Mutating a nanobody against chorismate mutase

The target is a chorismate mutase from Actinomycetes, an enzyme of the kind that converts chorismate to prephenate. The binder is a nanobody of 125 residues. Nothing here comes from an assay: all structures and effects on binding are predictions.

Target sequence: MHGRLSSLLLAAGASVALVCAPQPASAQPSQPLLPLTDLAAERALIANAVAAAKWGTGGPIEDPARERRILATVAERAADIGIDPATATRIFRDQLTAGKLVQRALHAYWTAHPERQPTAWPDLATEVRPALDRITGELLAQLEATGTARADRTCPHHLFRAVRTVGEARSLDPLHRTALERAVRSVCHPDDT

Starting nanobody: QVQLVESGGGSVQAGGSLRLSCAASGSILRSYLAGWFRQAPGKEREGVAALYGLLGRTYYADSVKGRFTVSLDNAKNTVYLQMNSLKPEDTALYYCAARRPLQSWRLVPKDIEYWGQGTQVTVSA

Structure prediction before any mutation:
Amino acid sequence: MHGRLSSLLLAAGASVALVCAPQPASAQPSQPLLPLTDLAAERALIANAVAAAKWGTGGPIEDPARERRILATVAERAADIGIDPATATRIFRDQLTAGKLVQRALHAYWTAHPERQPTAWPDLATEVRPALDRITGELLAQLEATGTARADRTCPHHLFRAVRTVGEARSLDPLHRTALERAVRSVCHPDDT
Amino acid sequence: QVQLVESGGGSVQAGGSLRLSCAASGSILRSYLAGWFRQAPGKEREGVAALYGLLGRTYYADSVKGRFTVSLDNAKNTVYLQMNSLKPEDTALYYCAARRPLQSWRLVPKDIEYWGQGTQVTVSA
Repeated sequence: MHGRLSSLLLAAGASVALVCAPQPASAQPSQPLLPLTDLAAERALIANAVAAAKWGTGGPIEDPARERRILATVAERAADIGIDPATATRIFRDQLTAGKLVQRALHAYWTAHPERQPTAWPDLATEVRPALDRITGELLAQLEATGTARADRTCPHHLFRAVRTVGEARSLDPLHRTALERAVRSVCHPDDT
Repeated sequence: QVQLVESGGGSVQAGGSLRLSCAASGSILRSYLAGWFRQAPGKEREGVAALYGLLGRTYYADSVKGRFTVSLDNAKNTVYLQMNSLKPEDTALYYCAARRPLQSWRLVPKDIEYWGQGTQVTVSA
């Protein structure tokens, strides 16, 4: 509460409210890393579909050639929008690692519990990969938008809050909670401007 | 746990339209398989429409294709069923439903983790 309503005894009748107007709540980004973190959670959740598609077709989780192409594409796109390519590839390695963590855990679970394995899955090339490509673009846009926040000394505090908020809002299970934490591990970096 | 609350049911004449809403606690509907089932008196509960928001994939029963549209508003954590060209055979109790897409991408009742309470839709001739 601001003392502007104070007692202007105000001698003068109709207030000319010369106020330091309270800052509108929407003008302060209270969680500047929230959209970036939410996209990382989305990507970790889509890894379920990747896992199911690879399980059904016998494809391997490790695909170093595809991972190199993804990182090369990320580096080129980062440069095109003014992001340091090394920064983008660092963060996207975390994304790829988090996705593989989910996939390995789900394949291990289905191996141990064959009665719970997927009986149908989305098509990897036509449904799953386009969704991952969209999220890649959105993540890059968030890296561009968050450079100052990621370099600031308060970044770890904001990241912790964003991870907690996203985990609660999306009701993430322990596997995806762990994957989210892995996915954003290197987001805070003092050299990112 | 997740709670689902339906609204928008009611009575309408054949050929009319209704829009059902299902609000979820928390931001779960984008990452879940979420959708609608219905149950007419004396019949089994059947899948009507569903959406998996992360992949943009929708599912419709043959009996409603072209007439019903499922959609999601992420900001409101709400899934909708727009029902057009309603027929008396669409009369049923409509349930919002959601599940995590861990094992199956089928719209079957036994796989559903969360159900709403149901909202009645009545279509008079």

Numbering runs sequentially along each chain, without an antibody scheme. The target's site combines helical surfaces, including E42 to A52 and E127 to R134, with a loop from Q117 to P122 and a patch around A169 to S171. The binder's CDR1 faces that patch, CDR2 lies against the helices, and CDR3 reaches the loop. Each variant is built on, and compared with, the best design so far, called the working design.

Does L54F disrupt the binder's association with the target? Result: Yes, predicted association is disrupted. In CDR2, L54 packs against the target's E42, L45 and I46, and its backbone hydrogen-bonds to R134. With phenylalanine, no reliable bound arrangement emerges. A rigid ring may fit poorly where the smaller leucine sits, and L54 stays.

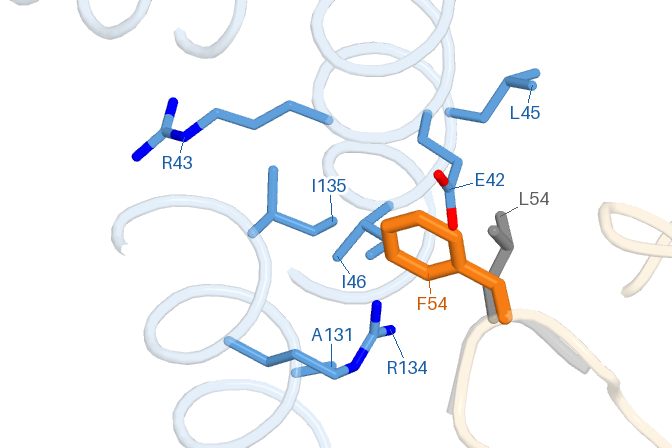
L54F laid onto the earlier pose near target E42, L45 and I46, with the old side chain gray, the new one orange and target residues blue, as in all close-ups. Throughout, dashed lines are the polar contacts of just the one model drawn; the description keeps to bonds found in a majority of the models.

Does the L102N variant lose affinity for the target? Result: No, predicted affinity is about preserved. L102 in CDR3 only grazes the target's N48 and W110, and asparagine finds no lasting contact. There seems to be little to lose here, but with no gain the leucine remains.

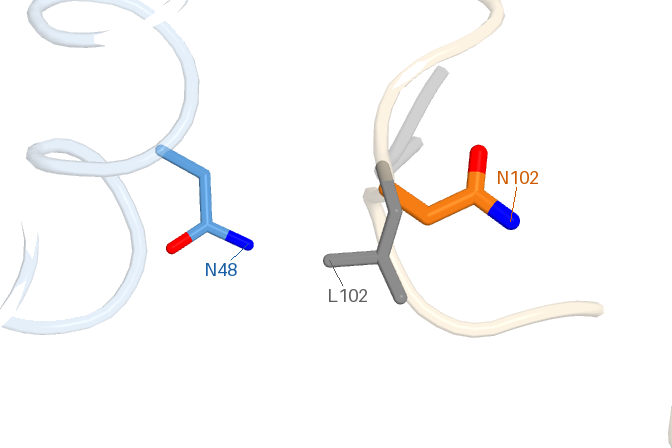
L102N beside target N48.

Does the Q103G variant enhance binding to the target? Result: Yes, it enhances predicted binding. Q103 in CDR3 brushes target residues R116 to A120, while glycine lightly touches W110, P118 and A120. The binder's R100 also loses its hydrogen bond to the backbone of target S171. These contacts do not explain the gain, though glycine's flexibility may help CDR3 settle. Q103G enters the working design.

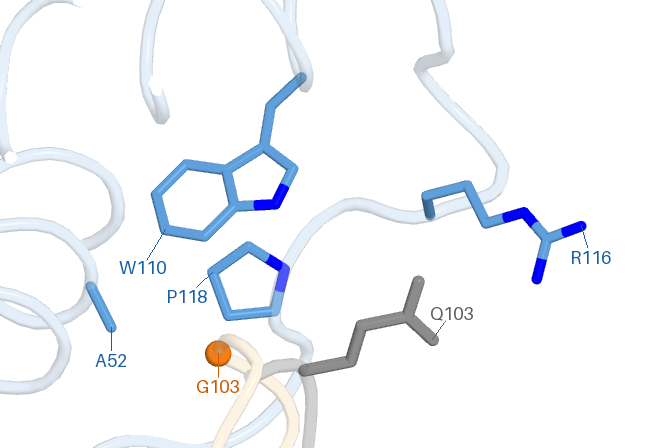
Q103G among target A52, W110, R116 and P118.

If you tried W105F, what outcome for binding would you anticipate? Result: A predicted improvement. W105 in CDR3 packs against the target's A49, A120, W121 and P122. Phenylalanine keeps A49, W121 and P122, adds N48 and A52, and forms a backbone-to-backbone hydrogen bond with A120. The binder's S104 gains a bond to the backbone of target T119, and its R30 is no longer close to the like-charged target R170. The smaller ring probably seats better, letting the two loops pair. W105F is carried forward.

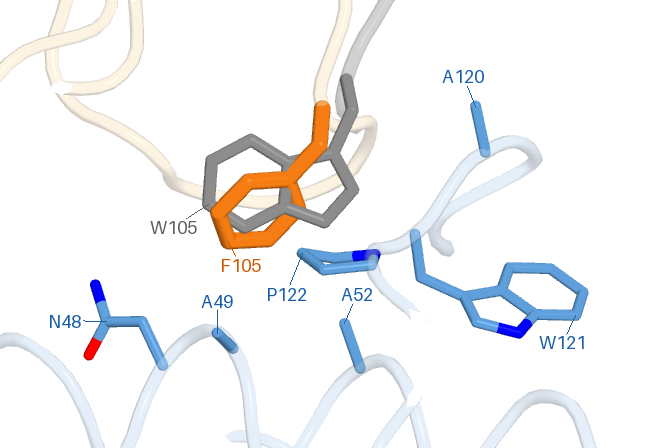
W105F with target N48, A49, A52 and A120 to P122.

Is the variant with S27L and R106N a poorer binder than the working design? Result: Yes, a far poorer one, as modelled. S27 in CDR1 shares a backbone hydrogen bond with target A169, whereas leucine merely skims A169 and S171. In CDR3, the lightly touching R106 becomes an asparagine that bonds to target T119, but the binder's S104 loses its bonds to T119 and F105 leaves target A49. The new bond may compete with existing ones, although neither mutation can be blamed alone. Both are dropped.

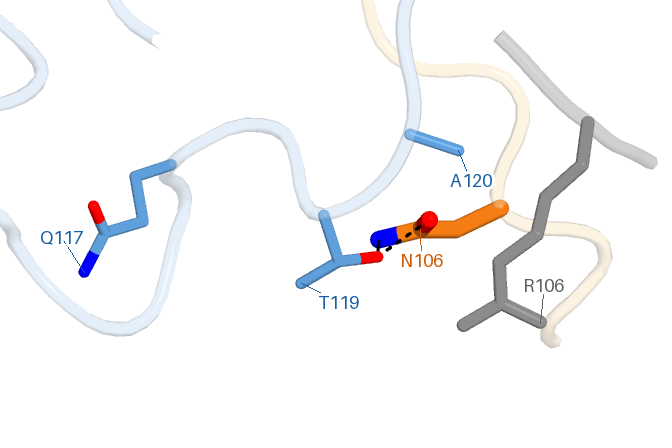
R106N beside target Q117, T119 and A120.

Do R57G and S104T together disrupt association with the target? Result: Yes, predicted association is severely disrupted. R57 in CDR2 packs on the target's P122 and E127 and forms a salt bridge with E127, while S104 in CDR3 hydrogen-bonds to target T119. The variant has no dependable pose. Glycine removes a whole side chain and threonine adds a branch close to the backbone, so either could be responsible. Neither is kept.

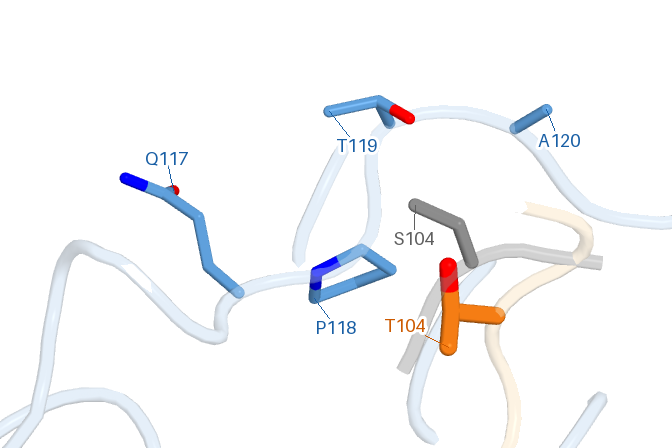
S104T against the target loop from Q117 to A120.

Does the G26A variant lose affinity for the target? Result: No, computed affinity holds roughly steady. G26 in CDR1 just reaches target A169, and alanine just reaches A169 and S171. This edge of the interface appears to have room for a methyl group but little use for it. The working design is unchanged.

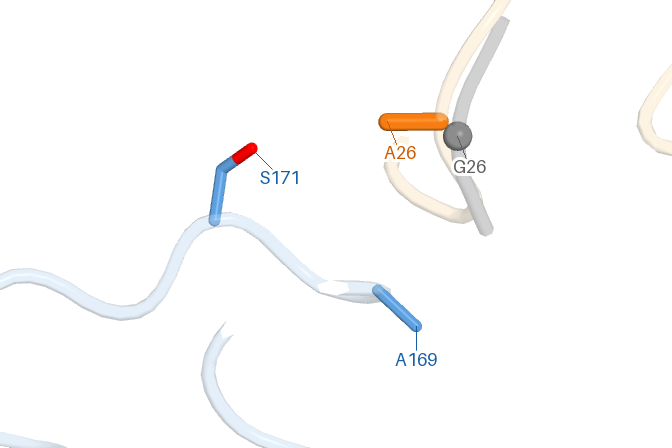
G26A near target A169 and S171.

Does the S104P variant enhance binding to the target? Result: No, it greatly reduces predicted binding. S104 in CDR3 hydrogen-bonds to both the backbone and the side chain of target T119. Proline packs on target P118 instead, and the binder's F105 loses its backbone bond to target A120. Proline has neither a hydroxyl nor a backbone NH to donate, and its packing apparently cannot make up for the lost bonds. The mutation is discarded.

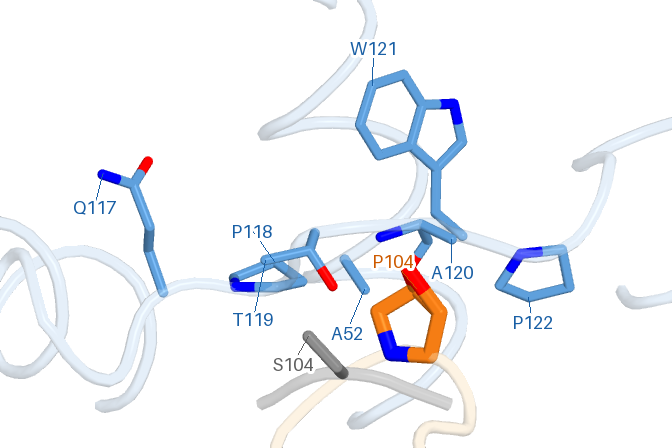
S104P with target A52 and the loop from Q117 to P122.

What would you anticipate for binding from G103P? Result: A predicted decline. G103 in CDR3 makes only glancing contacts, including the target's W110 and P118. Proline packs properly on W110, but the binder's S104 and F105 lose their bonds to the backbones of target T119 and A120. Its ring restricts the backbone, which may hold CDR3 out of register with the target loop. Glycine stays.

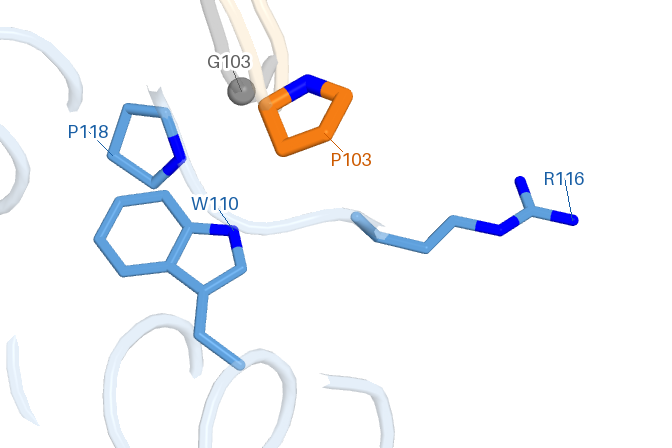
G103P beside target W110, R116 and P118.

Is the variant with S27R and G103S a poorer binder than the working design? Result: No, it is predicted to be about equivalent. In CDR1, arginine gives up S27's backbone bond with target A169 and only brushes A169 and R170. In CDR3, serine turns glycine's faint contacts into hydrogen bonds with target W110 and the R116 backbone, while the binder's S104 and F105 lose their bonds to target T119 and A120. Gains and losses may cancel, which suggests that the loop pairing can be traded for other polar contacts. Neither mutation is adopted.

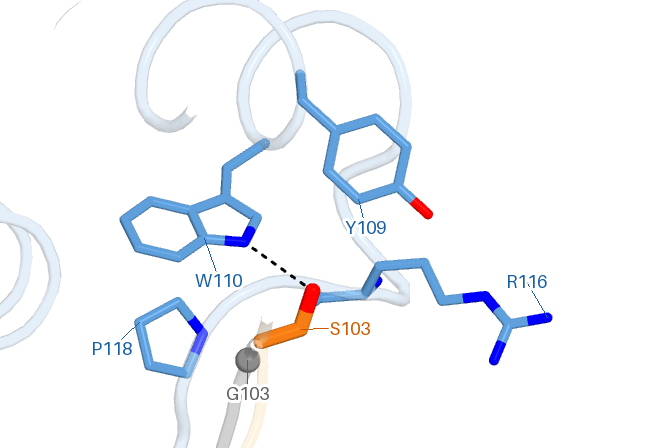
G103S with target Y109, W110, R116 and P118.

Does L54K disrupt association with the target? Result: Yes, modelled association is badly disrupted. The CDR2 leucine packs on the target's E42, L45 and I46, and with lysine no convincing complex forms. A positive charge might seem suited to E42, but it would probably be partly buried beside the hydrophobic L45 and I46. Together with L54F, this suggests that both shape and nonpolar character matter. L54 is retained.

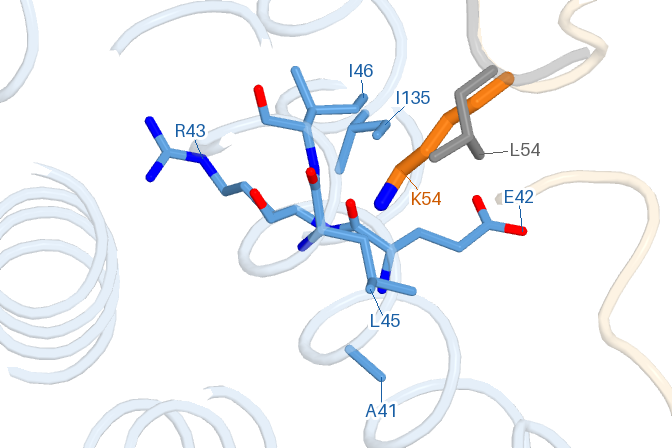
L54K laid onto the earlier pose near target E42, L45 and I46.

Does the variant with I28T and S104N lose affinity for the target? Result: No, it gains predicted affinity. I28 in CDR1 only skims target A169 to S171, whereas threonine bonds to the A169 backbone through both its own backbone and its side chain. The binder's S27 gains bonds to target A169 and S171. In CDR3, N104 keeps serine's bonds to target T119, adds one to the A120 backbone and packs on P118. Against this, the binder's F105 leaves target A52 and its R30 again nears target R170. Both new side chains seem well suited to exposed backbone, but their contributions cannot be separated. Both join the working design.

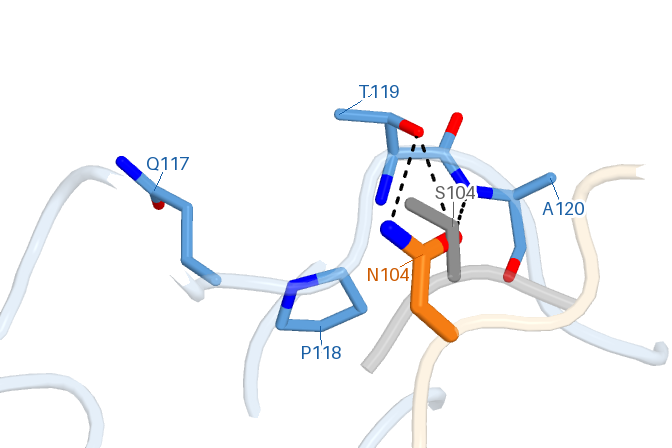
S104N against the target loop from Q117 to A120.

Does the variant with G26A and S31L enhance binding to the target? Result: No, predicted binding falls sharply. In CDR1, alanine grazes target S171 just as glycine does, while leucine swaps S31's hydrogen bond to target R170 for packing on L45 and R170. The pose moves, the binder's T28 loses its bonds to target A169, and its L55 leaves target I46, although its R106 now packs on target A120. Since G26A alone is neutral in an earlier design, S31L is the likelier cause, perhaps by wedging CDR1 away. Both are set aside.

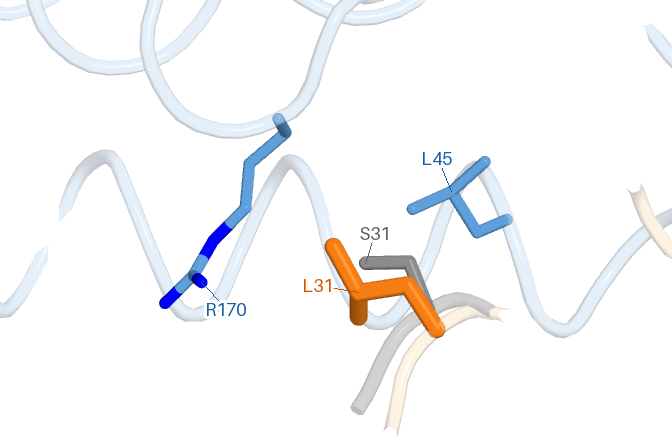
S31L beside target L45 and R170.

If you tried S31D, what would you expect for binding? Result: Essentially no predicted change. Aspartate in CDR1 replaces serine's hydrogen bond to target R170 with a salt bridge, and packs on target L45 and R170. The binder's G26 gains a bond to target S171 and its T28 packs on R170, but its S27 loses the bond to target A169. The cost of stripping water from a charge may offset the salt bridge. S31 stays.

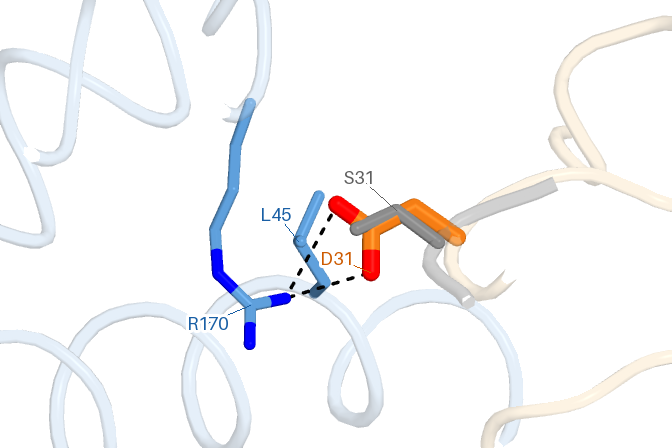
S31D beside target L45 and R170.

Is the R57I variant a poorer binder than the working design? Result: No, it is computed to be about as good. Isoleucine in CDR2 loses arginine's salt bridge with target E127 but packs on E127 and still on P122. As the pose shifts, the binder's F105 gains target N48 and A52, while its S27 loses the bond to target A169 and its L102 leaves target L106. The salt bridge seems dispensable when packing remains. R57I is not taken up.

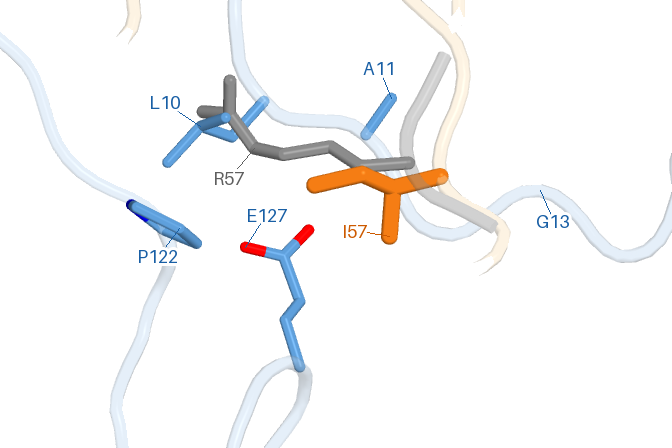
R57I near target P122 and E127, with the old binder laid onto the new pose.

The best design overall carries I28T, Q103G, S104N and W105F. It is predicted to bind far better than the starting nanobody, with a confidently modelled interface.

Final sequence: QVQLVESGGGSVQAGGSLRLSCAASGSTLRSYLAGWFRQAPGKEREGVAALYGLLGRTYYADSVKGRFTVSLDNAKNTVYLQMNSLKPEDTALYYCAARRPLGNFRLVPKDIEYWGQGTQVTVSA

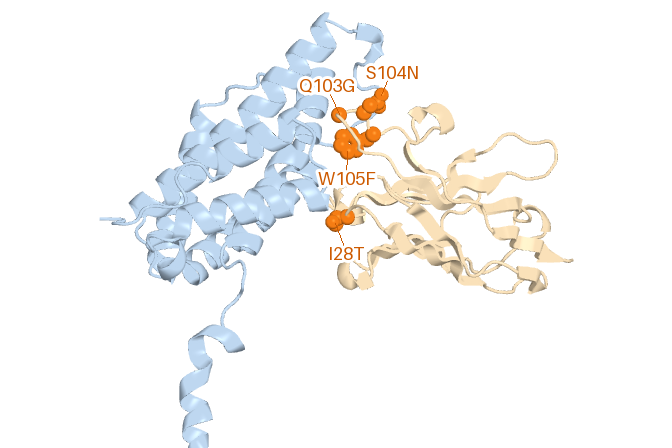
The final complex, with the target pale blue, the binder pale orange and side chains that differ from the start as orange spheres.

What does this target want from a binder? In CDR2, the predictions favor leucine at 54 against the target's E42, L45 and I46, over either phenylalanine or lysine. The binder's L55 packs alongside, though it is untested. Position 57 accepts arginine or isoleucine lying on target P122.

In CDR3, they favor a flexible glycine at 103, a hydrogen-bonding side chain such as asparagine at 104 facing target T119 and A120, and phenylalanine over tryptophan at 105 against target A49, W121 and P122. Proline is best avoided at 103 and 104, even though it adds packing.

In CDR1, they favor small polar residues, as in S27 and T28, that bond to the target's backbone at A169. Position 31 suits serine or aspartate facing target R170, with leucine a likely liability. Throughout, a new contact is worth judging by what it displaces.